# Side-chain replacements in a nanobody against a fungal cell wall galactomannoprotein

The starting design was a 114-residue nanobody set against a mostly helical surface of an antigenic cell wall galactomannoprotein from Sordariales. All structures and binding changes described here were predicted by computation, and none was measured.

Target sequence: MKFSTLLAPLALLIPAATADHAGEVAIEQALIAVRDSTLKLGSMFPLWNGQYEGTKKIVNQTTAVLNNIRAGTAVATAAAPLAILETLGVAQQVILLAEAVPLAMQQLMDARPKFAALELVPVILMTVELQKCATRDMSAAITAKVPANLRDVANTLVLPINKALDRAIAAYQP

Starting nanobody: QVQLVESGGGLVQAEGSLRLSCLVSGDVSDILFMGWYRQAPGKQREFVARIYFGDITYYADSVRGRFTISKDNSKKTLYLQMGSLQPEDTAVYYCRLRSGGDYWGQGTQVTVSS

Co-folded model of the target and the binder:
Amino acid sequence: MKFSTLLAPLALLIPAATADHAGEVAIEQALIAVRDSTLKLGSMFPLWNGQYEGTKKIVNQTTAVLNNIRAGTAVATAAAPLAILETLGVAQQVILLAEAVPLAMQQLMDARPKFAALELVPVILMTVELQKCATRDMSAAITAKVPANLRDVANTLVLPINKALDRAIAAYQP
Amino acid sequence: QVQLVESGGGLVQAEGSLRLSCLVSGDVSDILFMGWYRQAPGKQREFVARIYFGDITYYADSVRGRFTISKDNSKKTLYLQMGSLQPEDTAVYYCRLRSGGDYWGQGTQVTVSS
């Protein structure tokens, strides 16, 4: 870590100084981005009055969430296997995400009448199904880097995320 | 200002095929979906197919597997390819565009003879 902060911008020096933890840092940053974009999306649903004019912001933010999930899969795939201590750092971010997703999905389920009035329920259903597939891929990529003896715990931590997505999918059936 | 003009309707034998077109004129932005609806004599207008932003398609159960909705953005045209047509498909078919406004075409008659 000795000389990684000597060059400007600080981010350009990080590769050498964080090479030991570069995979962990990238995965944690990706999980934070997914969490923050998910909470932002969720907050839009109750604030939206259900009129056409607000739909573009929702679509753009939905795309941002999906892009963040896919970027997380890419960084996890490229990461070196995680040490046990690094795995604890990643697990903390998964726990925070597992708290955020159910909140956002409840807000989406509460918004169903507004989407139904615009005849958008089928496209929302397909969008959540796409997010579920992307979330499964990201989870698999991260779990592949977790020490083998911690993988059952890792799989348990994502269950609230999968359950919340399944609830939203069930609620958005035609 | 926005106008939808359907074409391609007509008389066709059972098990036949027909392709409907809907030409969009005027300025339209931020389209949520375009779609096809139909109204048989003595019945209420019913949903047939929609194509949403992102090219996601959705079909009524009665036409799934037989009809295909598509669009050509360069020609500003929506299509409905209808295959395996049956007499119960006889109706006036309407094109719809949903954006900030809700626009409907005049309809085109499709008649399927047995």

Residues are numbered sequentially along each chain, not by an antibody scheme. Both chains have a Tyr52.

In CDR1, Ser29 and Asp30 made backbone hydrogen bonds to target Tyr52, Asp30 formed a salt bridge with target Lys56, and Leu32 lay against target Tyr52, Thr55 and Leu120. In CDR2, Tyr52, Phe53, Ile56 and Tyr58 covered a nonpolar patch that included target Val59, Leu120, Pro122, Val123 and Met126. The binder's Phe33, Tyr37, Arg50 and Arg96 gathered around target Glu119, while Ser99 in CDR3 rested on target Tyr52.

Each variant was made from, and compared with, the baseline, meaning the best design up to that point.

## Y52N and R98I

The calculation strongly disfavored Y52N with R98I. Binder Tyr52 had covered target Leu120, Pro122 and Val123 and hydrogen-bonded to the Glu119 backbone, whereas Arg98 had only grazed target Leu118. The variant could not be placed reliably. A small polar asparagine may have been a poor substitute for the ring, but the two effects could not be separated.

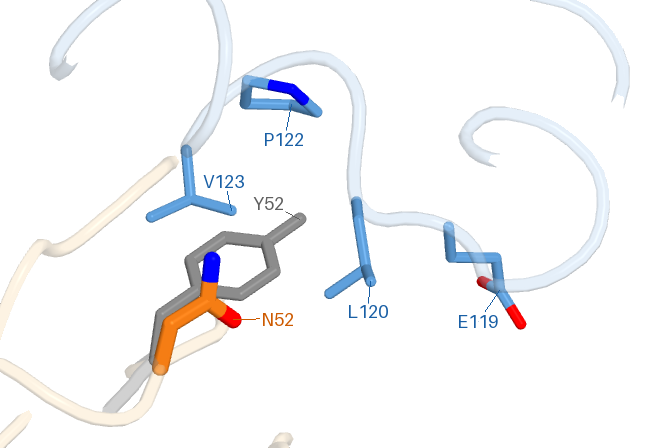
Y52N laid onto the earlier pose, with the old side chain gray, the new one orange, and target Glu119, Leu120, Pro122 and Val123 blue. The close-ups each come from a single predicted structure, whose polar contacts are dashed; the text goes by what most predictions agree on, which may be fewer bonds.

## S99V

S99V was disfavored. Serine in CDR3 had rested against target Tyr52, and valine made a backbone hydrogen bond to that residue instead. The branched side chain may have fitted less comfortably beside the ring.

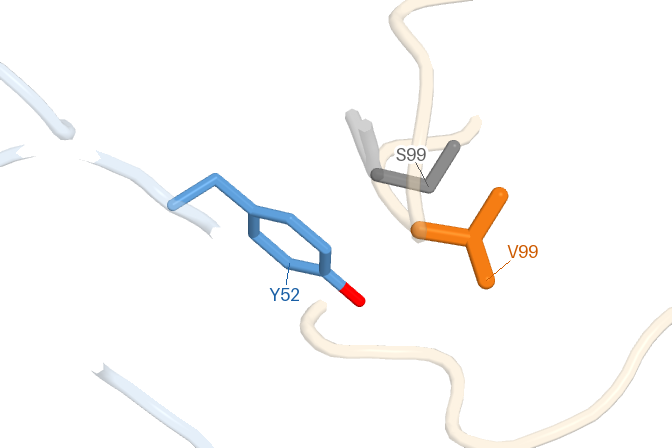
S99V beside target Tyr52.

## D30E and R50H

D30E with R50H was favored by the calculation and became the baseline. Glu30 still touched target Tyr52 but lacked the backbone hydrogen bond and the salt bridge to target Lys56. His50 made no steady contact, and binder Arg98 took up a salt bridge to target Glu119 as Arg50's disappeared.

Elsewhere, Leu32 reached target Leu118 and Phe53 reached target Leu120, while binder Tyr52 lost its hydrogen bond and its contact with target Pro122. The benefit may have come from this rearrangement, since neither new side chain added a contact.

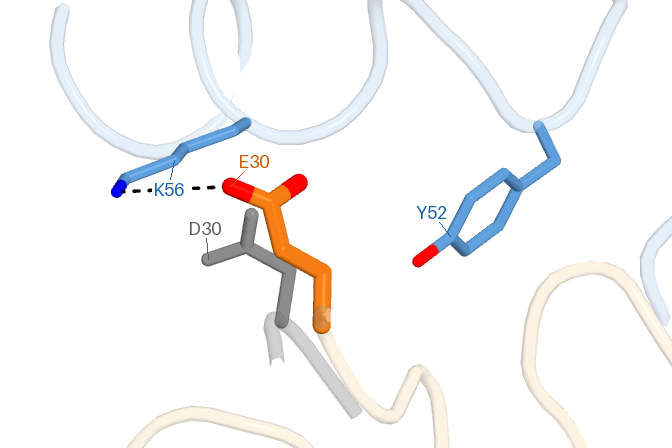
D30E with target Tyr52 and Lys56.

## E30D and F53W

The calculation favored E30D with F53W, so the baseline now carried His50, Trp53 and the original Asp30. Aspartate recovered the backbone hydrogen bond to target Tyr52 and the salt bridge to target Lys56. Trp53 met target Val59, Leu120 and Val123 just as phenylalanine had, perhaps covering them more fully.

Binder Asp102 also ceased to lie near the like charge of target Glu119, and Leu32 lost its contact with target Leu118. Either replacement could have supplied the gain.

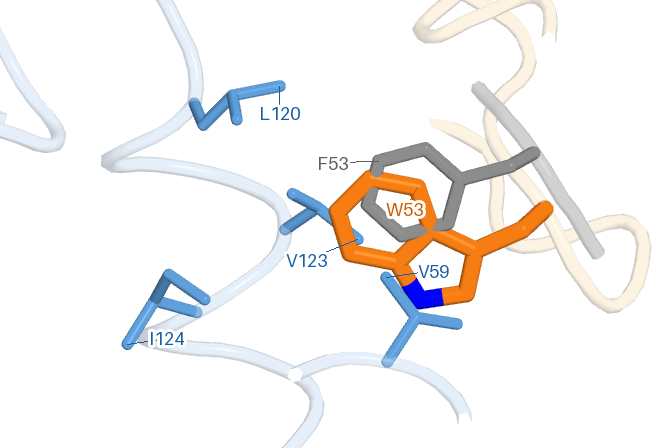
F53W among target Val59, Leu120, Val123 and Ile124.

## F33W and Y52S

Combining F33W with Y52S was heavily disfavored. Phe33 had lain against target Glu119, and binder Tyr52 against target Leu120 and Val123. No dependable pose emerged, so crowding by tryptophan and lost nonpolar coverage with serine both remained possible causes.

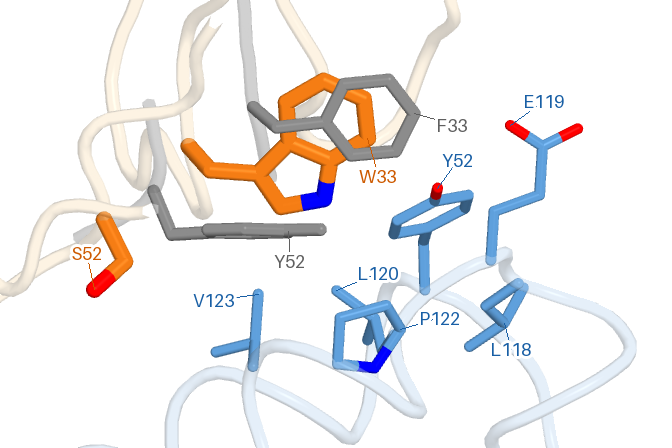
F33W and Y52S with target Tyr52, Leu118, Glu119, Leu120, Pro122 and Val123.

## L32A and G100V

L32A with G100V was disfavored by a wide margin. Leucine had spanned target Tyr52, Thr55 and Leu120, but alanine reached only the tyrosine. Val100, like glycine before it, merely brushed that ring. Ser29 and Ser99 also lost their contacts with target Tyr52, and Arg98 lost its salt bridge. Shortening Leu32 plausibly loosened the interface, although replacing a flexible glycine could also have disturbed CDR3.

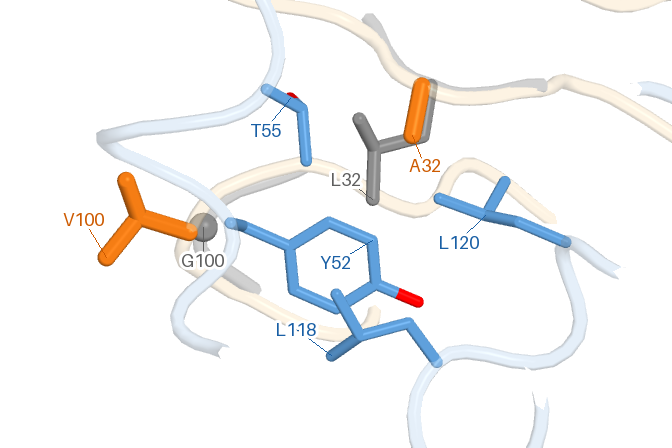
L32A and G100V near target Tyr52, Thr55, Leu118 and Leu120.

## L32D and W53F

The calculation strongly disfavored L32D paired with W53F. The variant's position on the target was uncertain. Phenylalanine at 53 had been compatible with earlier baselines, which made Asp32 the likelier cause. Burying a carboxylate in leucine's largely nonpolar niche would be expected to be costly.

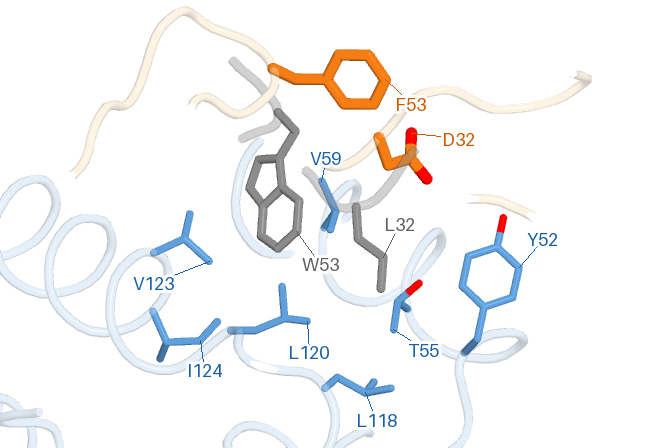
W53F and L32D laid onto the earlier pose, near target Tyr52, Thr55, Val59, Leu120 and Val123.

## T57K and R98M

T57K together with R98M was disfavored. Position 57 hardly reached target Met126 with either side chain. Neutral Met98 only skimmed target Glu119, where arginine had formed a salt bridge. Asp30 also lost its bridge to target Lys56, and Leu32 its contact with target Leu120. The missing charge pairs offered a reasonable explanation, though a cost from Lys57 was not excluded.

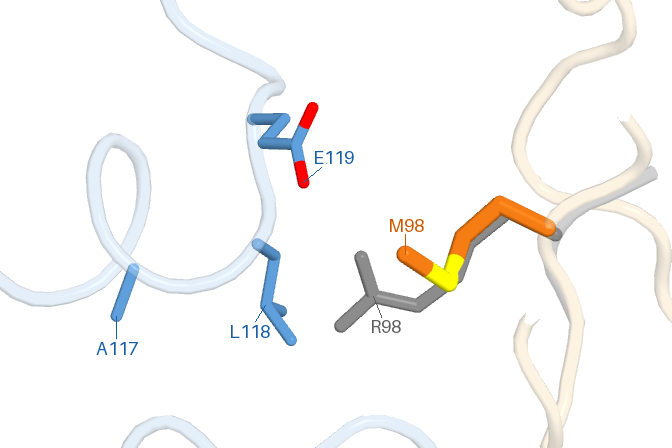
R98M beside target Ala117, Leu118 and Glu119.

## Y52V and S99V

The variant carrying Y52V and S99V was strongly disfavored. Binder Tyr52 had covered target Leu120 and Val123, and Ser99 had touched target Tyr52, but the new contacts could not be assigned with confidence. S99V alone had cost less on an earlier baseline, suggesting that valine at 52, though nonpolar, added to the damage.

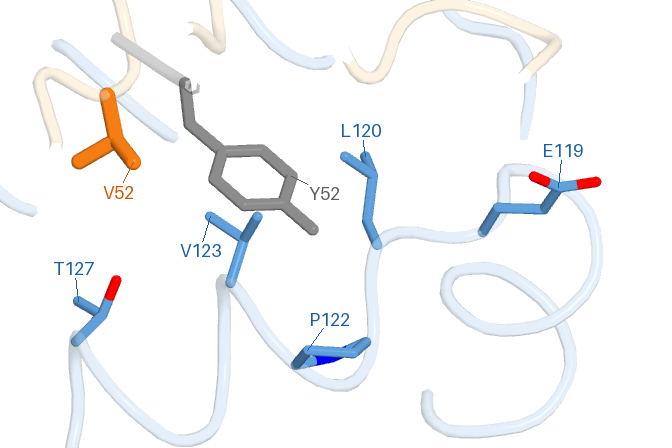
Y52V with target Glu119, Leu120, Pro122, Val123 and Thr127.

## L32Q and Y52L

L32Q with Y52L was heavily disfavored by the calculation. Both original side chains had pressed on target Leu120, and the variant found no well-defined pose. Making one polar while removing the other's ring probably undermined the packing around that leucine.

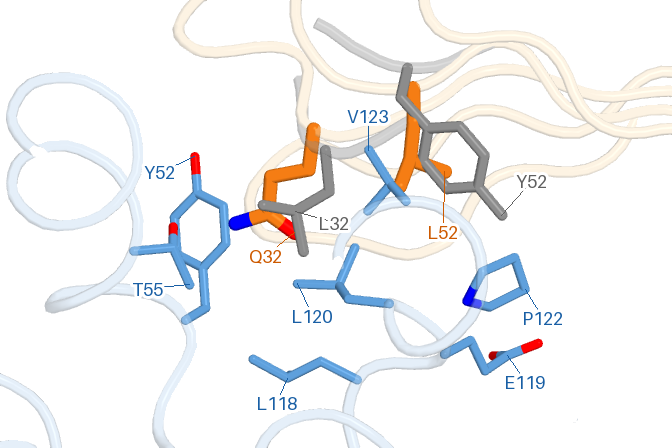
Y52L and L32Q laid onto the earlier pose, near target Tyr52, Thr55, Leu120 and Val123.

## H50R and W53G

The calculation disfavored H50R with W53G by a large margin. Glycine kept none of tryptophan's contacts with target Val59, Leu120 and Val123, and the nanobody shifted. Arg50 regained its salt bridge to target Glu119, and binder Tyr37 and Tyr52 hydrogen-bonded to that residue, while Ser29, Tyr58 and Arg98 lost contacts. The restored polar interactions apparently could not make up for an absent aromatic side chain.

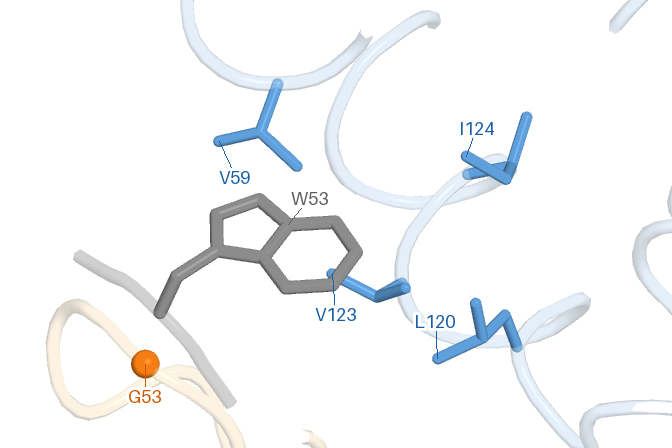
W53G with target Val59, Leu120, Val123 and Ile124.

## Y52D and R96N

Y52D with R96N was strongly disfavored. No trustworthy pose was available to explain the result, but chemistry suggested two problems. Aspartate put a charge where tyrosine had covered target Leu120 and Val123, and asparagine could not reproduce Arg96's salt bridge to target Glu119.

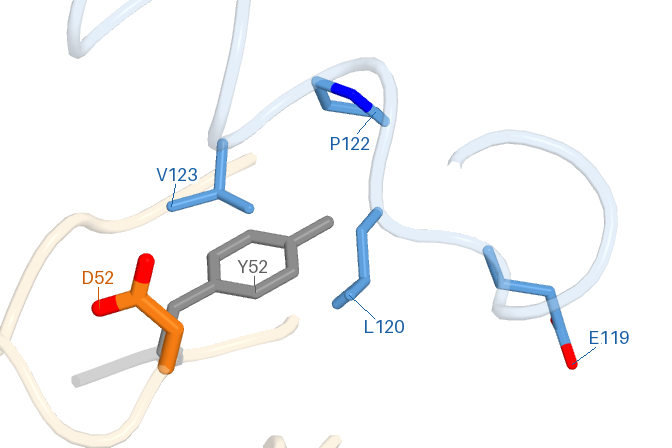
Y52D laid onto the earlier pose, beside target Glu119, Leu120, Pro122 and Val123.

## Y52L

On its own, Y52L was heavily disfavored. Leucine touched target Val59 instead of Leu120 and Val123, and the whole nanobody moved. Phe33 slid from target Glu119 to Val123, Trp53 left target Leu120, and Ser29 lost its hydrogen bond, although Leu32 gained contacts. This variant isolated position 52 and suggested that being nonpolar was not enough there. A broad, flat ring seemed to hold the pose.

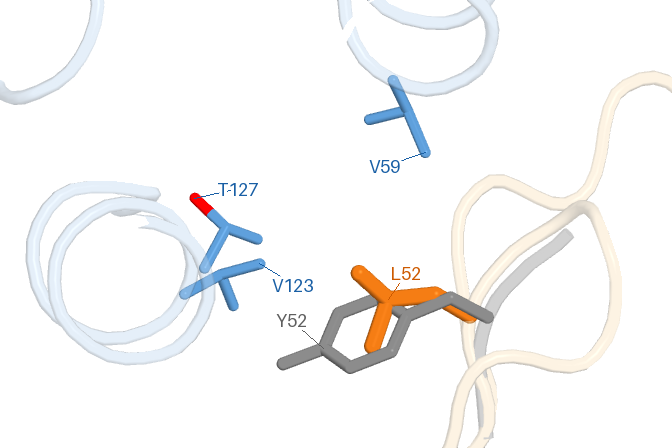
Y52L with the old binder laid onto the new pose, near target Val59, Val123 and Thr127.

## I56Y

The calculation favored I56Y, which joined His50 and Trp53 in the baseline. Isoleucine had touched target Val123 and Met126, and tyrosine kept both while extending along the helix to Thr127 and Leu130. Residues three or four apart share a helical face, so one long side chain can lie across several, and this wider coverage probably explained the gain.

Binder Tyr52 also took over from Tyr58 in touching target Met126, and Asp30 settled against target Lys56.

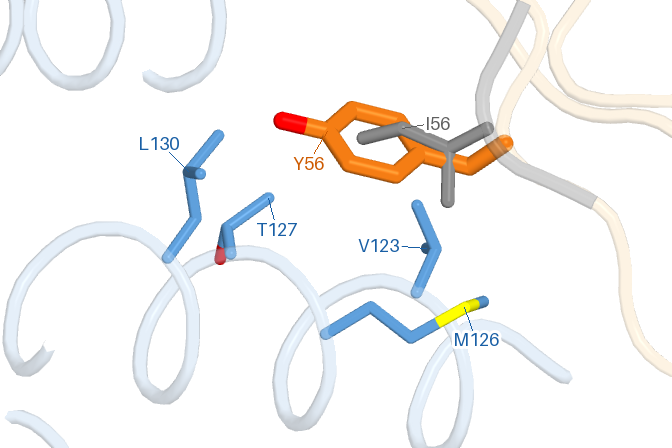
I56Y with target Val123, Met126, Thr127 and Leu130.

## D30N and Y52L

D30N with Y52L was disfavored by a wide margin. Neutral Asn30 kept the backbone hydrogen bond to target Tyr52 but lost the packing and salt bridge with target Lys56. Leu52 made only glancing contacts along the helix. The pose shifted, moving Phe33 from target Glu119 to Val123 and bringing Phe47 and His50 onto target Met126. Y52L alone had also displaced the nanobody, so the cost of D30N remained unclear.

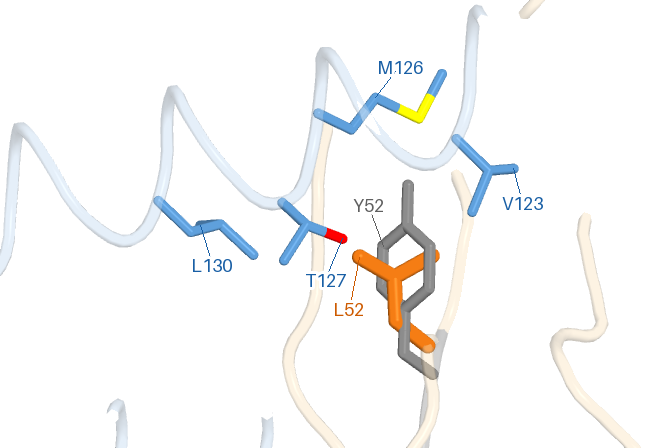
Y52L with the old binder laid onto the new pose, beside target Val123, Met126, Thr127 and Leu130.

## L32Q and Y56L

The calculation strongly disfavored L32Q with Y56L. Gln32 stayed against target Tyr52 and Leu120 and added hydrogen bonds to that tyrosine and the Leu118 backbone, but it lost target Thr55. Leu56 retained only target Val123. Ser29's hydrogen bond and Asp30's salt bridge also disappeared. The new hydrogen bonds seemingly did not repay these losses, perhaps because a polar group must shed water to form them.

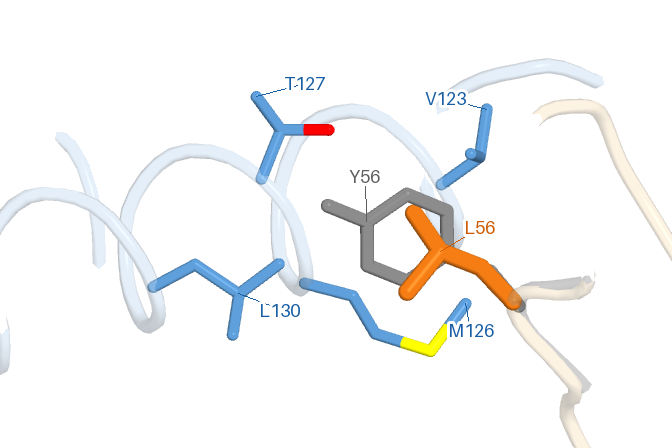
Y56L with target Val123, Met126, Thr127 and Leu130.

## Y52F

Y52F was disfavored, though less severely than the other variants at this position. Phenylalanine kept the contacts with target Leu120, Val123 and Met126 and added Pro122. Retaining the ring probably limited the penalty. The contacts did not explain the preference for tyrosine, which made no hydrogen bond to the target in this baseline.

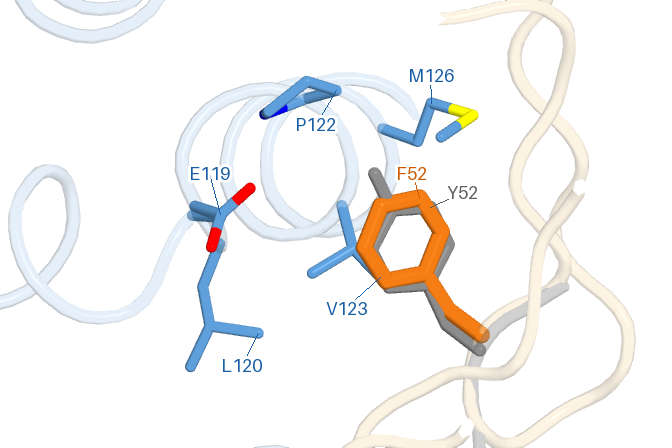
Y52F with target Glu119, Leu120, Pro122, Val123 and Met126.

## The design carrying R50H, F53W and I56Y

The best design overall was the I56Y variant, which also carried R50H and F53W. The calculation strongly favored it over the starting nanobody, and its interface was predicted with confidence.

Final nanobody: QVQLVESGGGLVQAEGSLRLSCLVSGDVSDILFMGWYRQAPGKQREFVAHIYWGDYTYYADSVRGRFTISKDNSKKTLYLQMGSLQPEDTAVYYCRLRSGGDYWGQGTQVTVSS

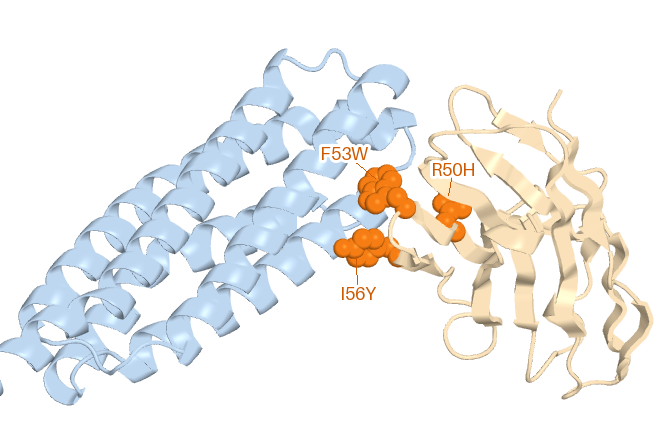
The final complex, with the target pale blue, the binder pale orange, and the side chains changed by R50H, F53W and I56Y as orange spheres.

## What this target wants from a binder

The predictions favored aromatic CDR2 side chains over the target's nonpolar helical patch. Binder position 52 did best with tyrosine on target Leu120, Val123 and Met126, and tyrosine at 56 extended the coverage to target Thr127 and Leu130. Tryptophan at 53 covered target Val59, Leu120 and Val123, although its benefit, like that of His50, was never isolated.

Around this core, the preferred design kept Leu32 against target Tyr52, Thr55 and Leu120, with Ser29 and Ser99 also meeting that tyrosine. It paired Asp30 with target Lys56, and Arg96 and Arg98 with target Glu119, beside Phe33. An additional arginine at 50 was not required.

The predictions argued against replacing binder Tyr52 or putting valine at 99. Paired replacements also cautioned against a small or polar residue at 32, removing the ring at 53 or 56, and neutralizing the CDR3 arginines. Where variants traded nonpolar coverage for extra hydrogen bonds, predicted binding was weaker.